Designing a nanobody against a YcfA family protein

How does a binder grip a surface that is both greasy and charged? This site on a YcfA family protein, from candidate phyla bacteria, has exposed phenylalanines on a beta strand, with lysines, arginines and glutamate nearby. A nanobody must cover the hydrophobic part without cutting polar groups off from water and leaving them unpaired.

Target sequence: MPKPYPLRLLLRILKSKGFFFVSQTGSHAKYRKESTMTLTVIVPIHEKEITYGTFRSIVRQANLTKEDFNKK

Starting nanobody: EVQLVESGGGLVQPGRSLTLSCAASGFTVSDYQMGWYRQAPGKQRELVAAIIDDYTYYIDSVRGRFTISRDNAKNSIYLQMNSLRPEDTALYYCARSELIEEVGDIKTYWGQGTQVTVSS

Structure prediction before any mutation:
């Protein structure tokens, strides 16, 4: 099984790429970035680590690459 | 103690401008995501504009009309609202948002709000 990804690092990288917290519904936080089209990313925030499947979904929603998340 | 104090609201005619101000104390505004939210009667509070570092964000209905800015020397943020419309009528809140990792929750600090009414 691929390793989970730390929530704190995920959110730090999203912020460094211009994503803003918008709202929270239950255990999910909505982040958005202004670009040619507004990008929306939904992040589960009730656990300290994000499953690999959820991580891949977030990378796609953010229009980023796995390499963007390889740094600390 | 974290405090946010909004000012600058009022009653204005459509097409006019207002500048909202938010004075912050207990923290440095440039260290956090700061934003303006609004709540119209019977509606949920919604993010309108946000700023962190050199990035800004606006919802579609205000893009091009509203400008968020930060003055680090005054530890304050502002919202310049031009070409105001009746649908901009709301209580406007200054906010600071952050993840509280220990509880897995986003903590938002709110000011008291300043009323903007666009009528007639």
């Amino acid at each position: 099984m691929p390793k989970p990804y730390p929530l704190r690092l995920l959110l730090r990288i999203l912020k460094s790429k211009g994503f803003f917290f918008v709202s929270q519904t239950g255990s999910h936080a909505k982040y958005r970035k202004e670009s040619t089209m507004t990008l929306t990313v939904i992040v589960p925030i009730h656990e300290k680590e994000i499953t690999y499947g959820t991580f891949r979904s977030i990378v796609r929603q953010a229009n980023l690459t796995k390499e963007d998340f390889n740094k600390k | 103690e974290v405090q946010l104090v909004e000012s600058g609201g009022g009653l204005v005619q459509p097409g006019r401008s207002l500048t909202l101000s938010c004075a912050a104390s207990g923290f440095t505004v440039s260290d956090y995501q700061m934003g303006w939210y609004r709540q119209a009667p019977g509606k949920q509070r919604e993010l309108v504009a946000a700023i962190i570092d050199d990035y800004t964000y606006y919802i579609d209905s205000v893009r091009g009309r509203f400008t968020i800015s930060r003055d680090n020397a005054k530890n304050s943020i502002y919202l310049q609202m031009n070409s105001l419309r009746p649908e901009d009528t709301a209580l406007y809140y200054c906010a600071r948002s952050e993840l509280i990792e220990e509880v897995g929750d986003i903590k938002t600090y709110w000011g008291q709000g300043t009323q903007v009414t666009v009528s007639s």

All structures and binding changes here are computed, and none has been checked by experiment. Residues are numbered sequentially along each chain, without an antibody numbering scheme.

At the start, binder Gln33 in the first binding loop, CDR1, lies against target Phe20 and Phe21. CDR2 gathers around target Phe20, while CDR3 reaches target Phe21, Gln24, Ile45 and a nearby helix. Each variant is built on the current lead, the best design so far, and compared with it.

What does Thr108Val do in the binder's CDR3?

Result: Predicted binding is essentially unchanged, and the starting design stays. Both side chains only graze target Phe21, so trading a hydroxyl for a methyl seems to matter little, although binder Ser97 loses its contact with that ring.

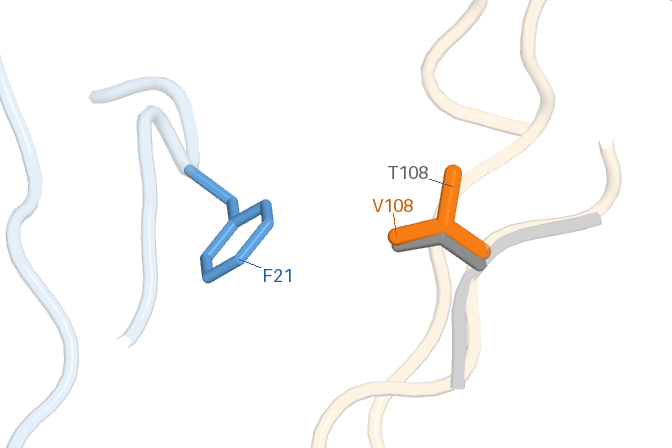
Thr108Val beside target Phe21, with the old side chain gray, the new one orange and target residues blue. In every panel, a dashed line is a polar contact in that particular model; some don't hold up in repeat predictions, and the text doesn't count them.

How does Ile52Phe in CDR2 fare?

Result: It brings a large predicted gain and becomes the current lead. Like isoleucine, phenylalanine rests against target Lys15 and Phe20. The partners are the same, so the broader ring probably fits better against the lysine's hydrocarbon stem and the neighboring aromatic ring.

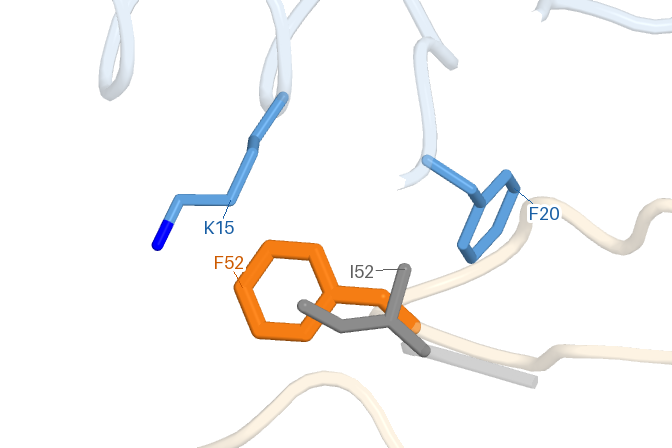
Ile52Phe with target Lys15 and Phe20.

What about Tyr57His in CDR2 with Ile106Tyr in CDR3?

Result: The pair is computed to be strongly unfavorable and is dropped. Tyr106 adds contacts with target Ala29 and Tyr31, hydrogen bonding to the latter, but His57 no longer reaches target Glu34. Other binder residues lose touch with target Leu7, Lys15 and Lys17, suggesting a poorer overall fit.

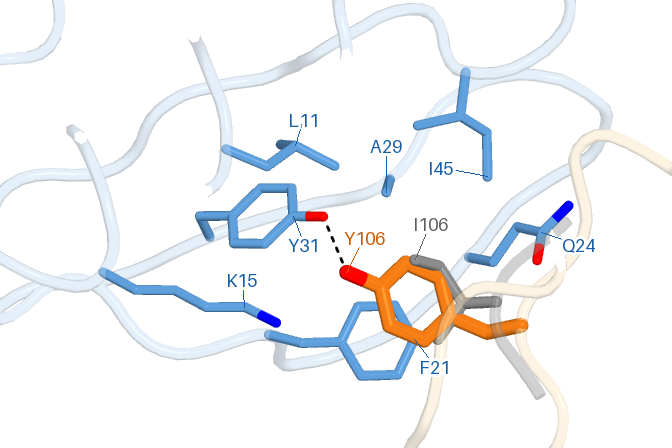
Ile106Tyr with target residues including Phe21, Ala29, Tyr31 and Ile45.

Does Ile51Leu in CDR2 make a difference?

Result: It is predicted to diminish binding, so Ile51 stays. Either isomer only brushes target Phe20, and the contacts do not explain the loss.

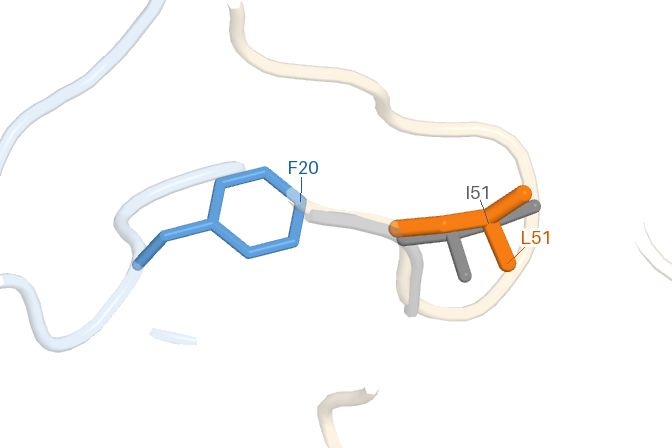
Ile51Leu near target Phe20.

What happens when Gln33Ile in CDR1 joins Asp105Gly and Thr108Ser in CDR3?

Result: A large predicted loss rules this variant out. In the current lead, Gln33 hydrogen bonds to the backbone of target Phe21, and Asp105 to target Gln24. Neither replacement has a side chain capable of that, but the variant cannot be placed reliably on the target, so the cause is uncertain.

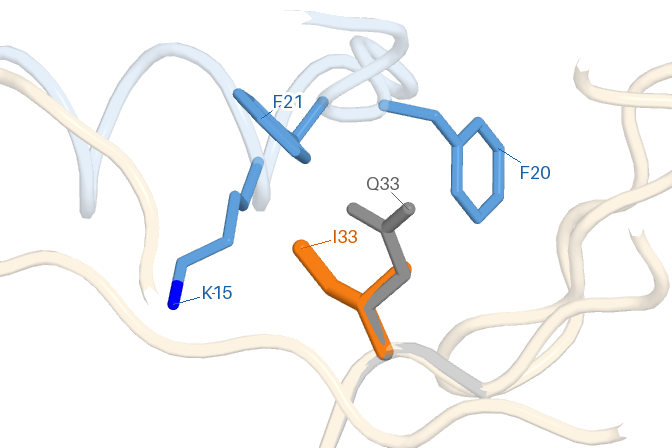
Gln33Ile overlaid on the earlier design's pose, with target Lys15, Phe20 and Phe21.

And Asp105Ser alone, in CDR3?

Result: The mutation is computed to be neutral and is not kept. The hydrogen bond to target Gln24 disappears, as does the one from binder Tyr37 to the backbone of target Val22. Neither appears essential.

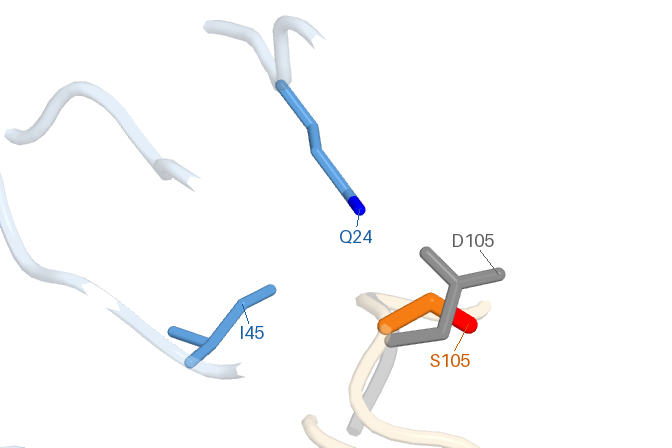
Asp105Ser with target Gln24 and Ile45.

How do Gln33Glu, Ile51Trp and Tyr55Asp behave across CDR1 and CDR2?

Result: They are predicted to diminish binding sharply and are discarded. No dependable bound structure emerges. Tyr55 normally covers target Lys17, Gly18 and Phe20, so the mutations would put acids beside the target's phenylalanines and add bulk at position 51. Any of these could contribute.

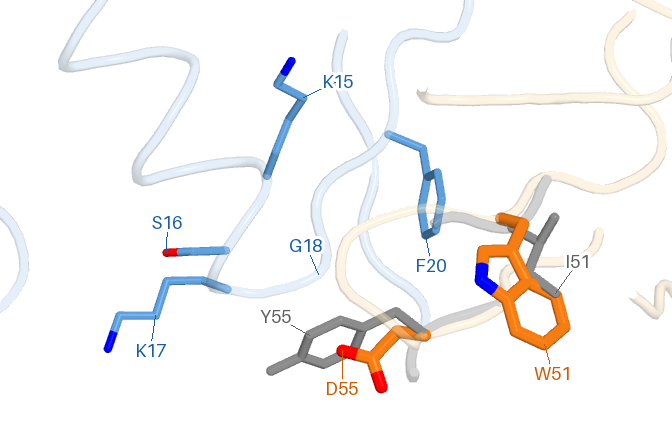
Tyr55Asp and Ile51Trp overlaid on the earlier design's pose, with target Lys15 through Gly18 and Phe20.

What follows from Tyr55Ala and Tyr57Val in CDR2?

Result: The predicted loss is large, and both tyrosines stay. Ala55 gives up the hydrogen bond to the backbone of target Ser16 and hardly reaches the surface. Val57 retains target Phe20 and Glu34 but loses Arg32. The smaller side chains probably leave this patch poorly covered.

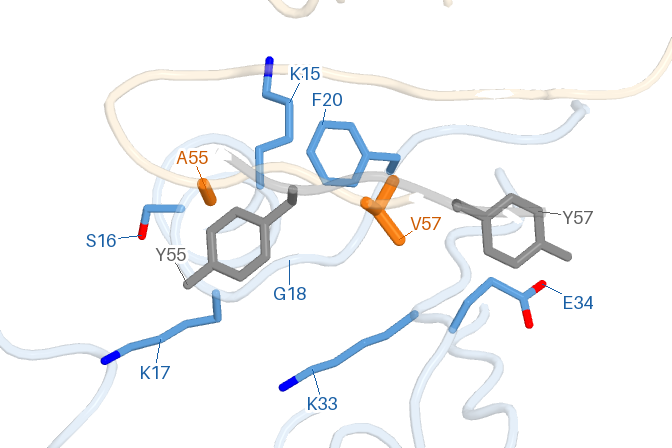
Tyr55Ala and Tyr57Val with target residues including Ser16, Gly18, Phe20 and Glu34.

What if Ile51Leu is combined with Leu99Phe and Ile106Pro in CDR3?

Result: The combination is computed to be highly unfavorable and is set aside. Phe99 leaves target Leu7 for a wider patch including Phe20 and Tyr31, and other CDR3 contacts appear. Proline, which has no backbone NH, loses the backbone hydrogen bond to target Gln24. The loop may sit differently, though Ile51Leu also carries its own penalty.

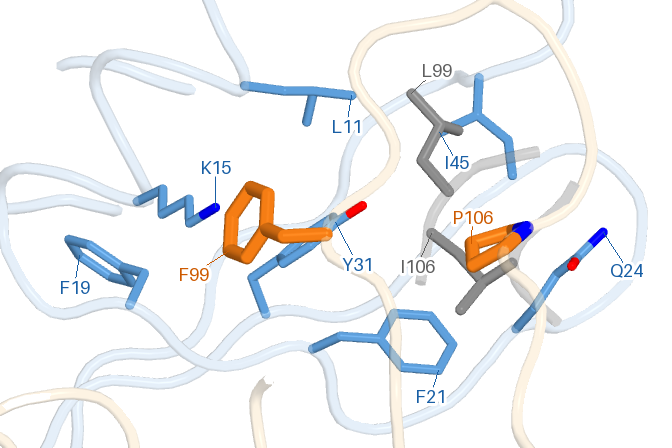
Leu99Phe and Ile106Pro, with the old binder overlaid on the new pose, near target Leu11, Phe21, Gln24 and Tyr31.

Where do Tyr58Lys in CDR2 and Ile106Met in CDR3 take the design?

Result: They are predicted to boost binding, and both enter the current lead. Tyr58 only skims target Glu34, whereas Lys58 forms a salt bridge with it. Flexible Met106 preserves the contacts with target Phe21 and Ile45 and the backbone hydrogen bond to Gln24. The charge pair is a plausible cause, but neither mutation is tested alone.

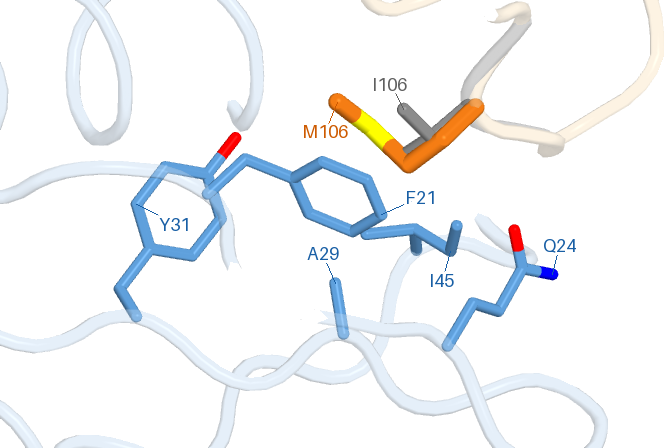
Ile106Met with target Phe21, Gln24, Ala29, Tyr31 and Ile45.

What comes of Tyr55Asp in CDR2 with Asp105Ala and Thr108Asn in CDR3?

Result: A predicted loss leaves the current lead in place. Asp55 still meets target Gly18 and Phe20 but misses Lys17, Ala105 drops the hydrogen bond to target Gln24, and Asn108 remains peripheral. CDR3 also loses packing against target Leu7 and Ile45, so the cost may be spread out.

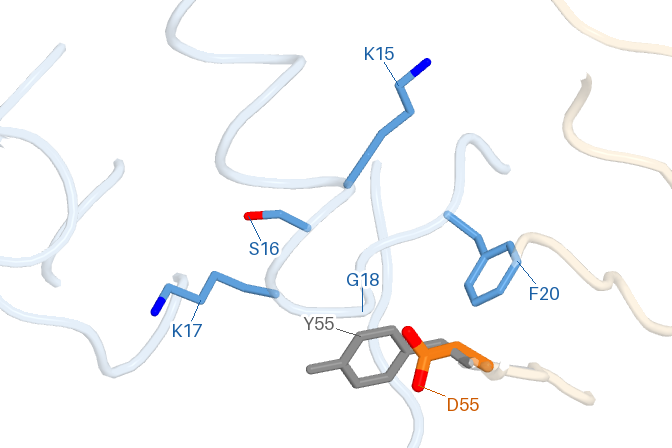
Tyr55Asp with target Lys15 through Gly18 and Phe20.

How does Asp105Ser behave now that Met106 is its neighbor?

Result: Predicted binding again holds level, and the current lead stands. This time serine keeps the hydrogen bond to target Gln24, suggesting that a negative charge is unnecessary here.

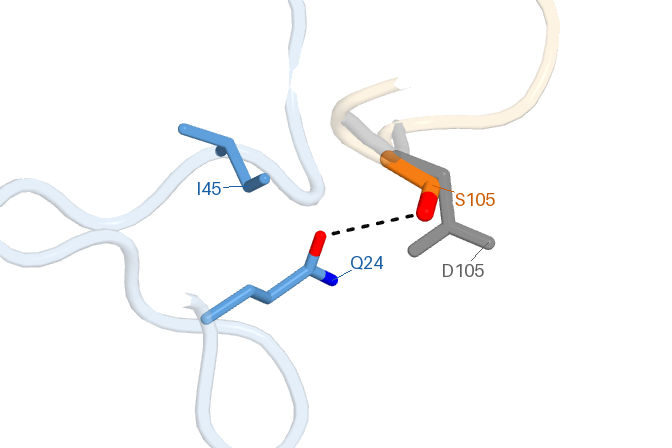
Asp105Ser near target Gln24 and Ile45.

What if Asp105Ser comes with Asp54Arg in CDR2 and Ile100Asp in CDR3?

Result: The trio is computed to be favorable and is carried forward. Ser105 bonds to target Gln24, binder Met106 gains target Ala29, and binder Tyr37 loses its bond to target Val22. Since Asp105Ser alone is neutral, one or both of the other mutations probably matter. Neither position touches the target steadily, before or after, so the reason is unclear.

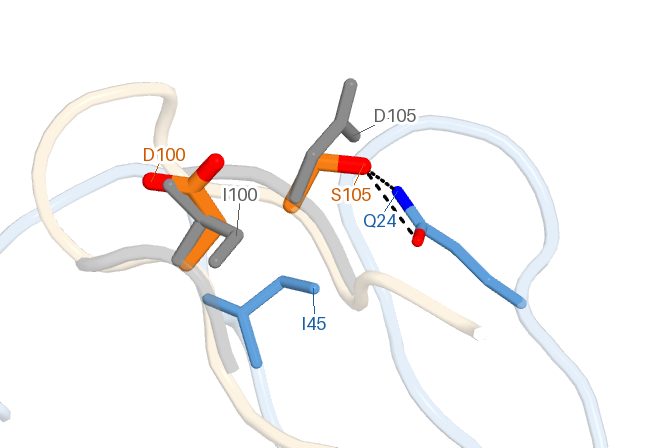
Asp105Ser and Ile100Asp with target Gln24 and Ile45.

What is the effect of Gly104Leu in CDR3?

Result: There is no clear predicted change, so glycine stays. Leucine reaches target His46, Glu47 and Lys48, where glycine offers almost nothing, but binder Glu101 loses its contact with Lys48. The effects may cancel.

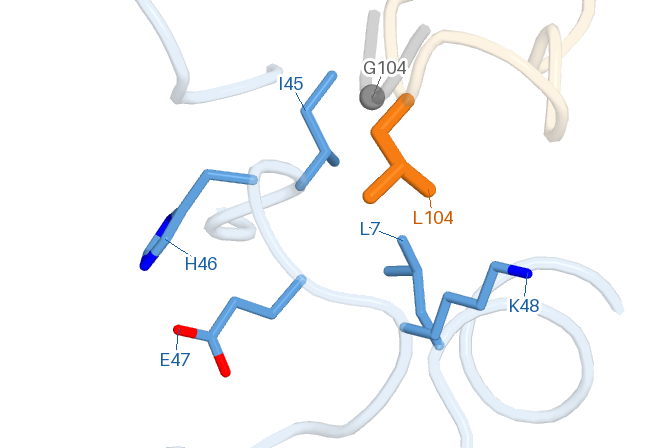
Gly104Leu with target Leu7 and Ile45 through Lys48.

How about Phe52Ser in CDR2 with Ser105Glu and Met106Phe in CDR3?

Result: This variant is predicted to diminish binding and is not retained. Ser52 loses target Lys15, and Glu105 lacks the hydrogen bond to target Gln24. Phe106 adds target Tyr31, and the CDR2 tyrosines gain contacts, apparently without compensating. Given the earlier Ile52Phe result, removing that ring is a likely contributor.

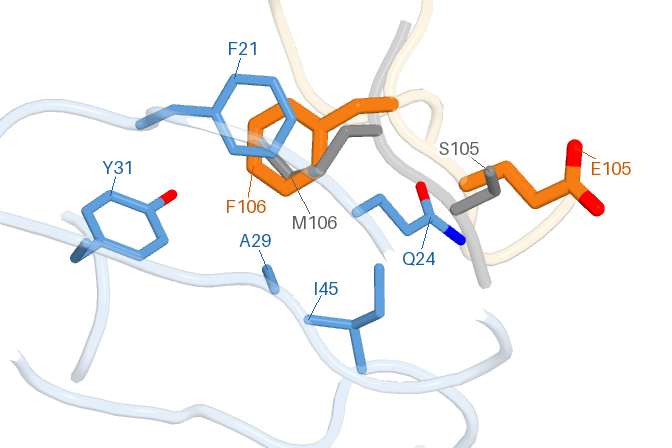
Met106Phe and Ser105Glu with target Phe21, Gln24, Ala29, Tyr31 and Ile45.

What do Ala50Gly and Ile51Phe in CDR2 do alongside Ser105Gly in CDR3?

Result: They are computed to be unfavorable, and none is kept. Gly50 lacks the methyl that rests on target Phe20, Phe51 still barely reaches that ring, and Gly105 loses the bond to target Gln24. The glycines may also loosen the loops.

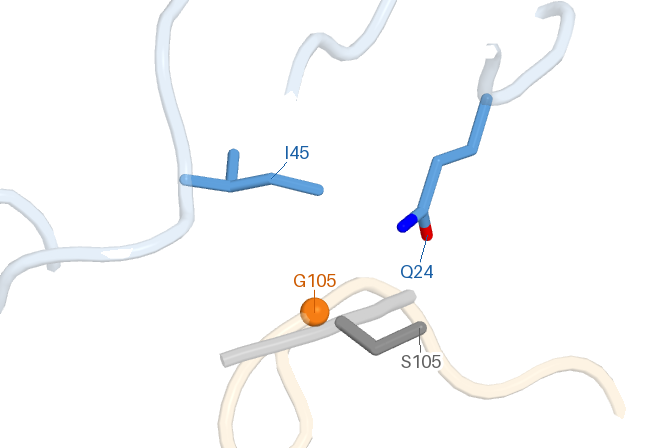
Ser105Gly with target Gln24 and Ile45.

How does the interface respond to Ser97Lys in CDR3?

Result: The mutation gives a large predicted loss, so serine remains. Lysine still contacts target Phe21, but other CDR3 residues lose target Ala29, Lys48 and a hydrogen bond to Gln24. A long, charged side chain probably crowds this spot and displaces the loop.

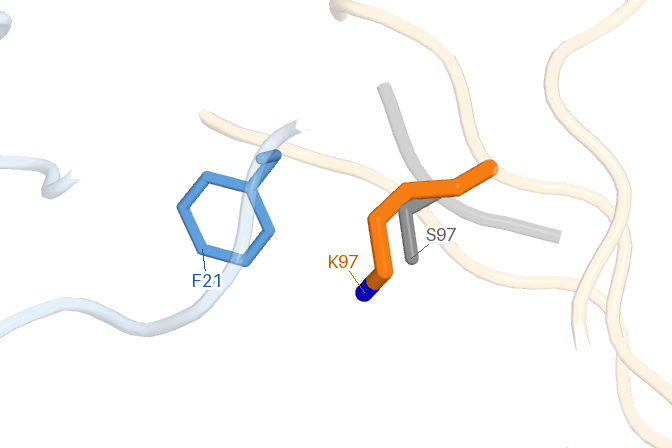
Ser97Lys beside target Phe21.

What about Tyr57Asp in CDR2 with Leu99Val in CDR3?

Result: The pair is predicted to diminish binding greatly and is dropped. Asp57 forms a salt bridge with target Arg32 but sits near the like-charged Glu34, which loses its bridge to binder Lys58. Val99 trades target Leu7 for Phe21 and Ile45, and binder Ser105 loses its hydrogen bond. Repulsion and a shifted CDR3 could both be involved.

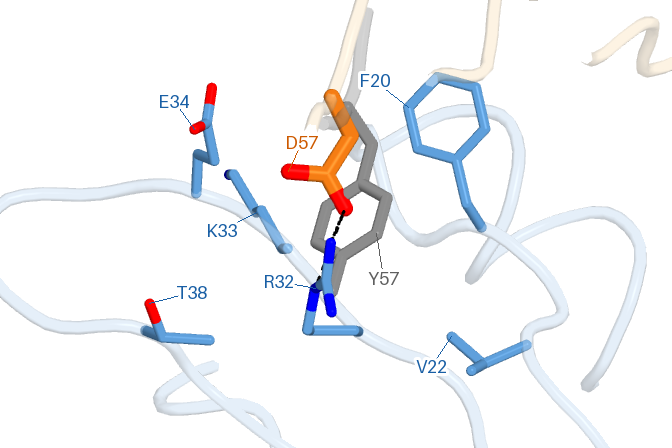
Tyr57Asp with target residues including Phe20, Arg32 and Glu34.

The best design overall carries Ile52Phe, Asp54Arg, Tyr58Lys, Ile100Asp, Asp105Ser and Ile106Met. It shows a large predicted gain over the start, with a confidently modelled interface.

Final nanobody: EVQLVESGGGLVQPGRSLTLSCAASGFTVSDYQMGWYRQAPGKQRELVAAIFDRYTYKIDSVRGRFTISRDNAKNSIYLQMNSLRPEDTALYYCARSELDEEVGSMKTYWGQGTQVTVSS

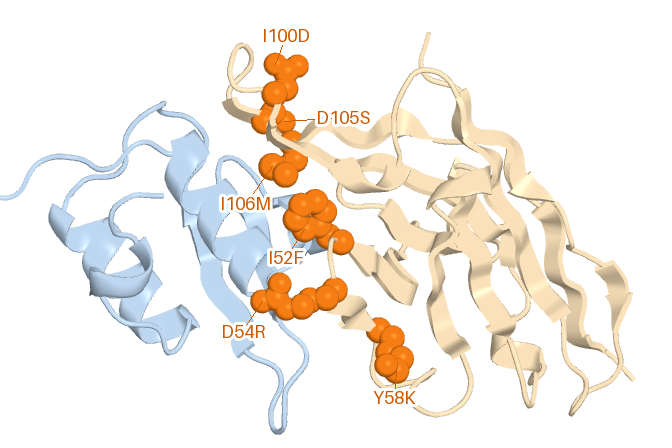
The final complex, with the target pale blue, the binder pale orange and side chains that differ from the start as orange spheres.

The predictions favor a binder that covers target Phe20 with aromatic side chains. Binder Phe52 has the clearest support, while the case for Tyr55 and Tyr57 comes from combined mutations. Around target Phe21, the favored binder has a hydrogen-bonding Gln33, a small Ser97 and a nonaromatic hydrophobic residue at 106 whose backbone can bond to target Gln24. At the edges, binder Leu99 meets target Leu7 and Leu11, and binder Lys58 and Arg63 pair with target Glu34. Binder positions 104, 105 and 108 tolerate the single mutations tried.

The predictions argue against lysine at binder position 97 and leucine at 51. With less certainty, they also disfavor small or acidic replacements for Tyr55 and Tyr57, replacing Gln33, and proline or aromatic rings at 106. Extra contacts alone do not ensure a predicted gain, especially when established ones are lost in exchange.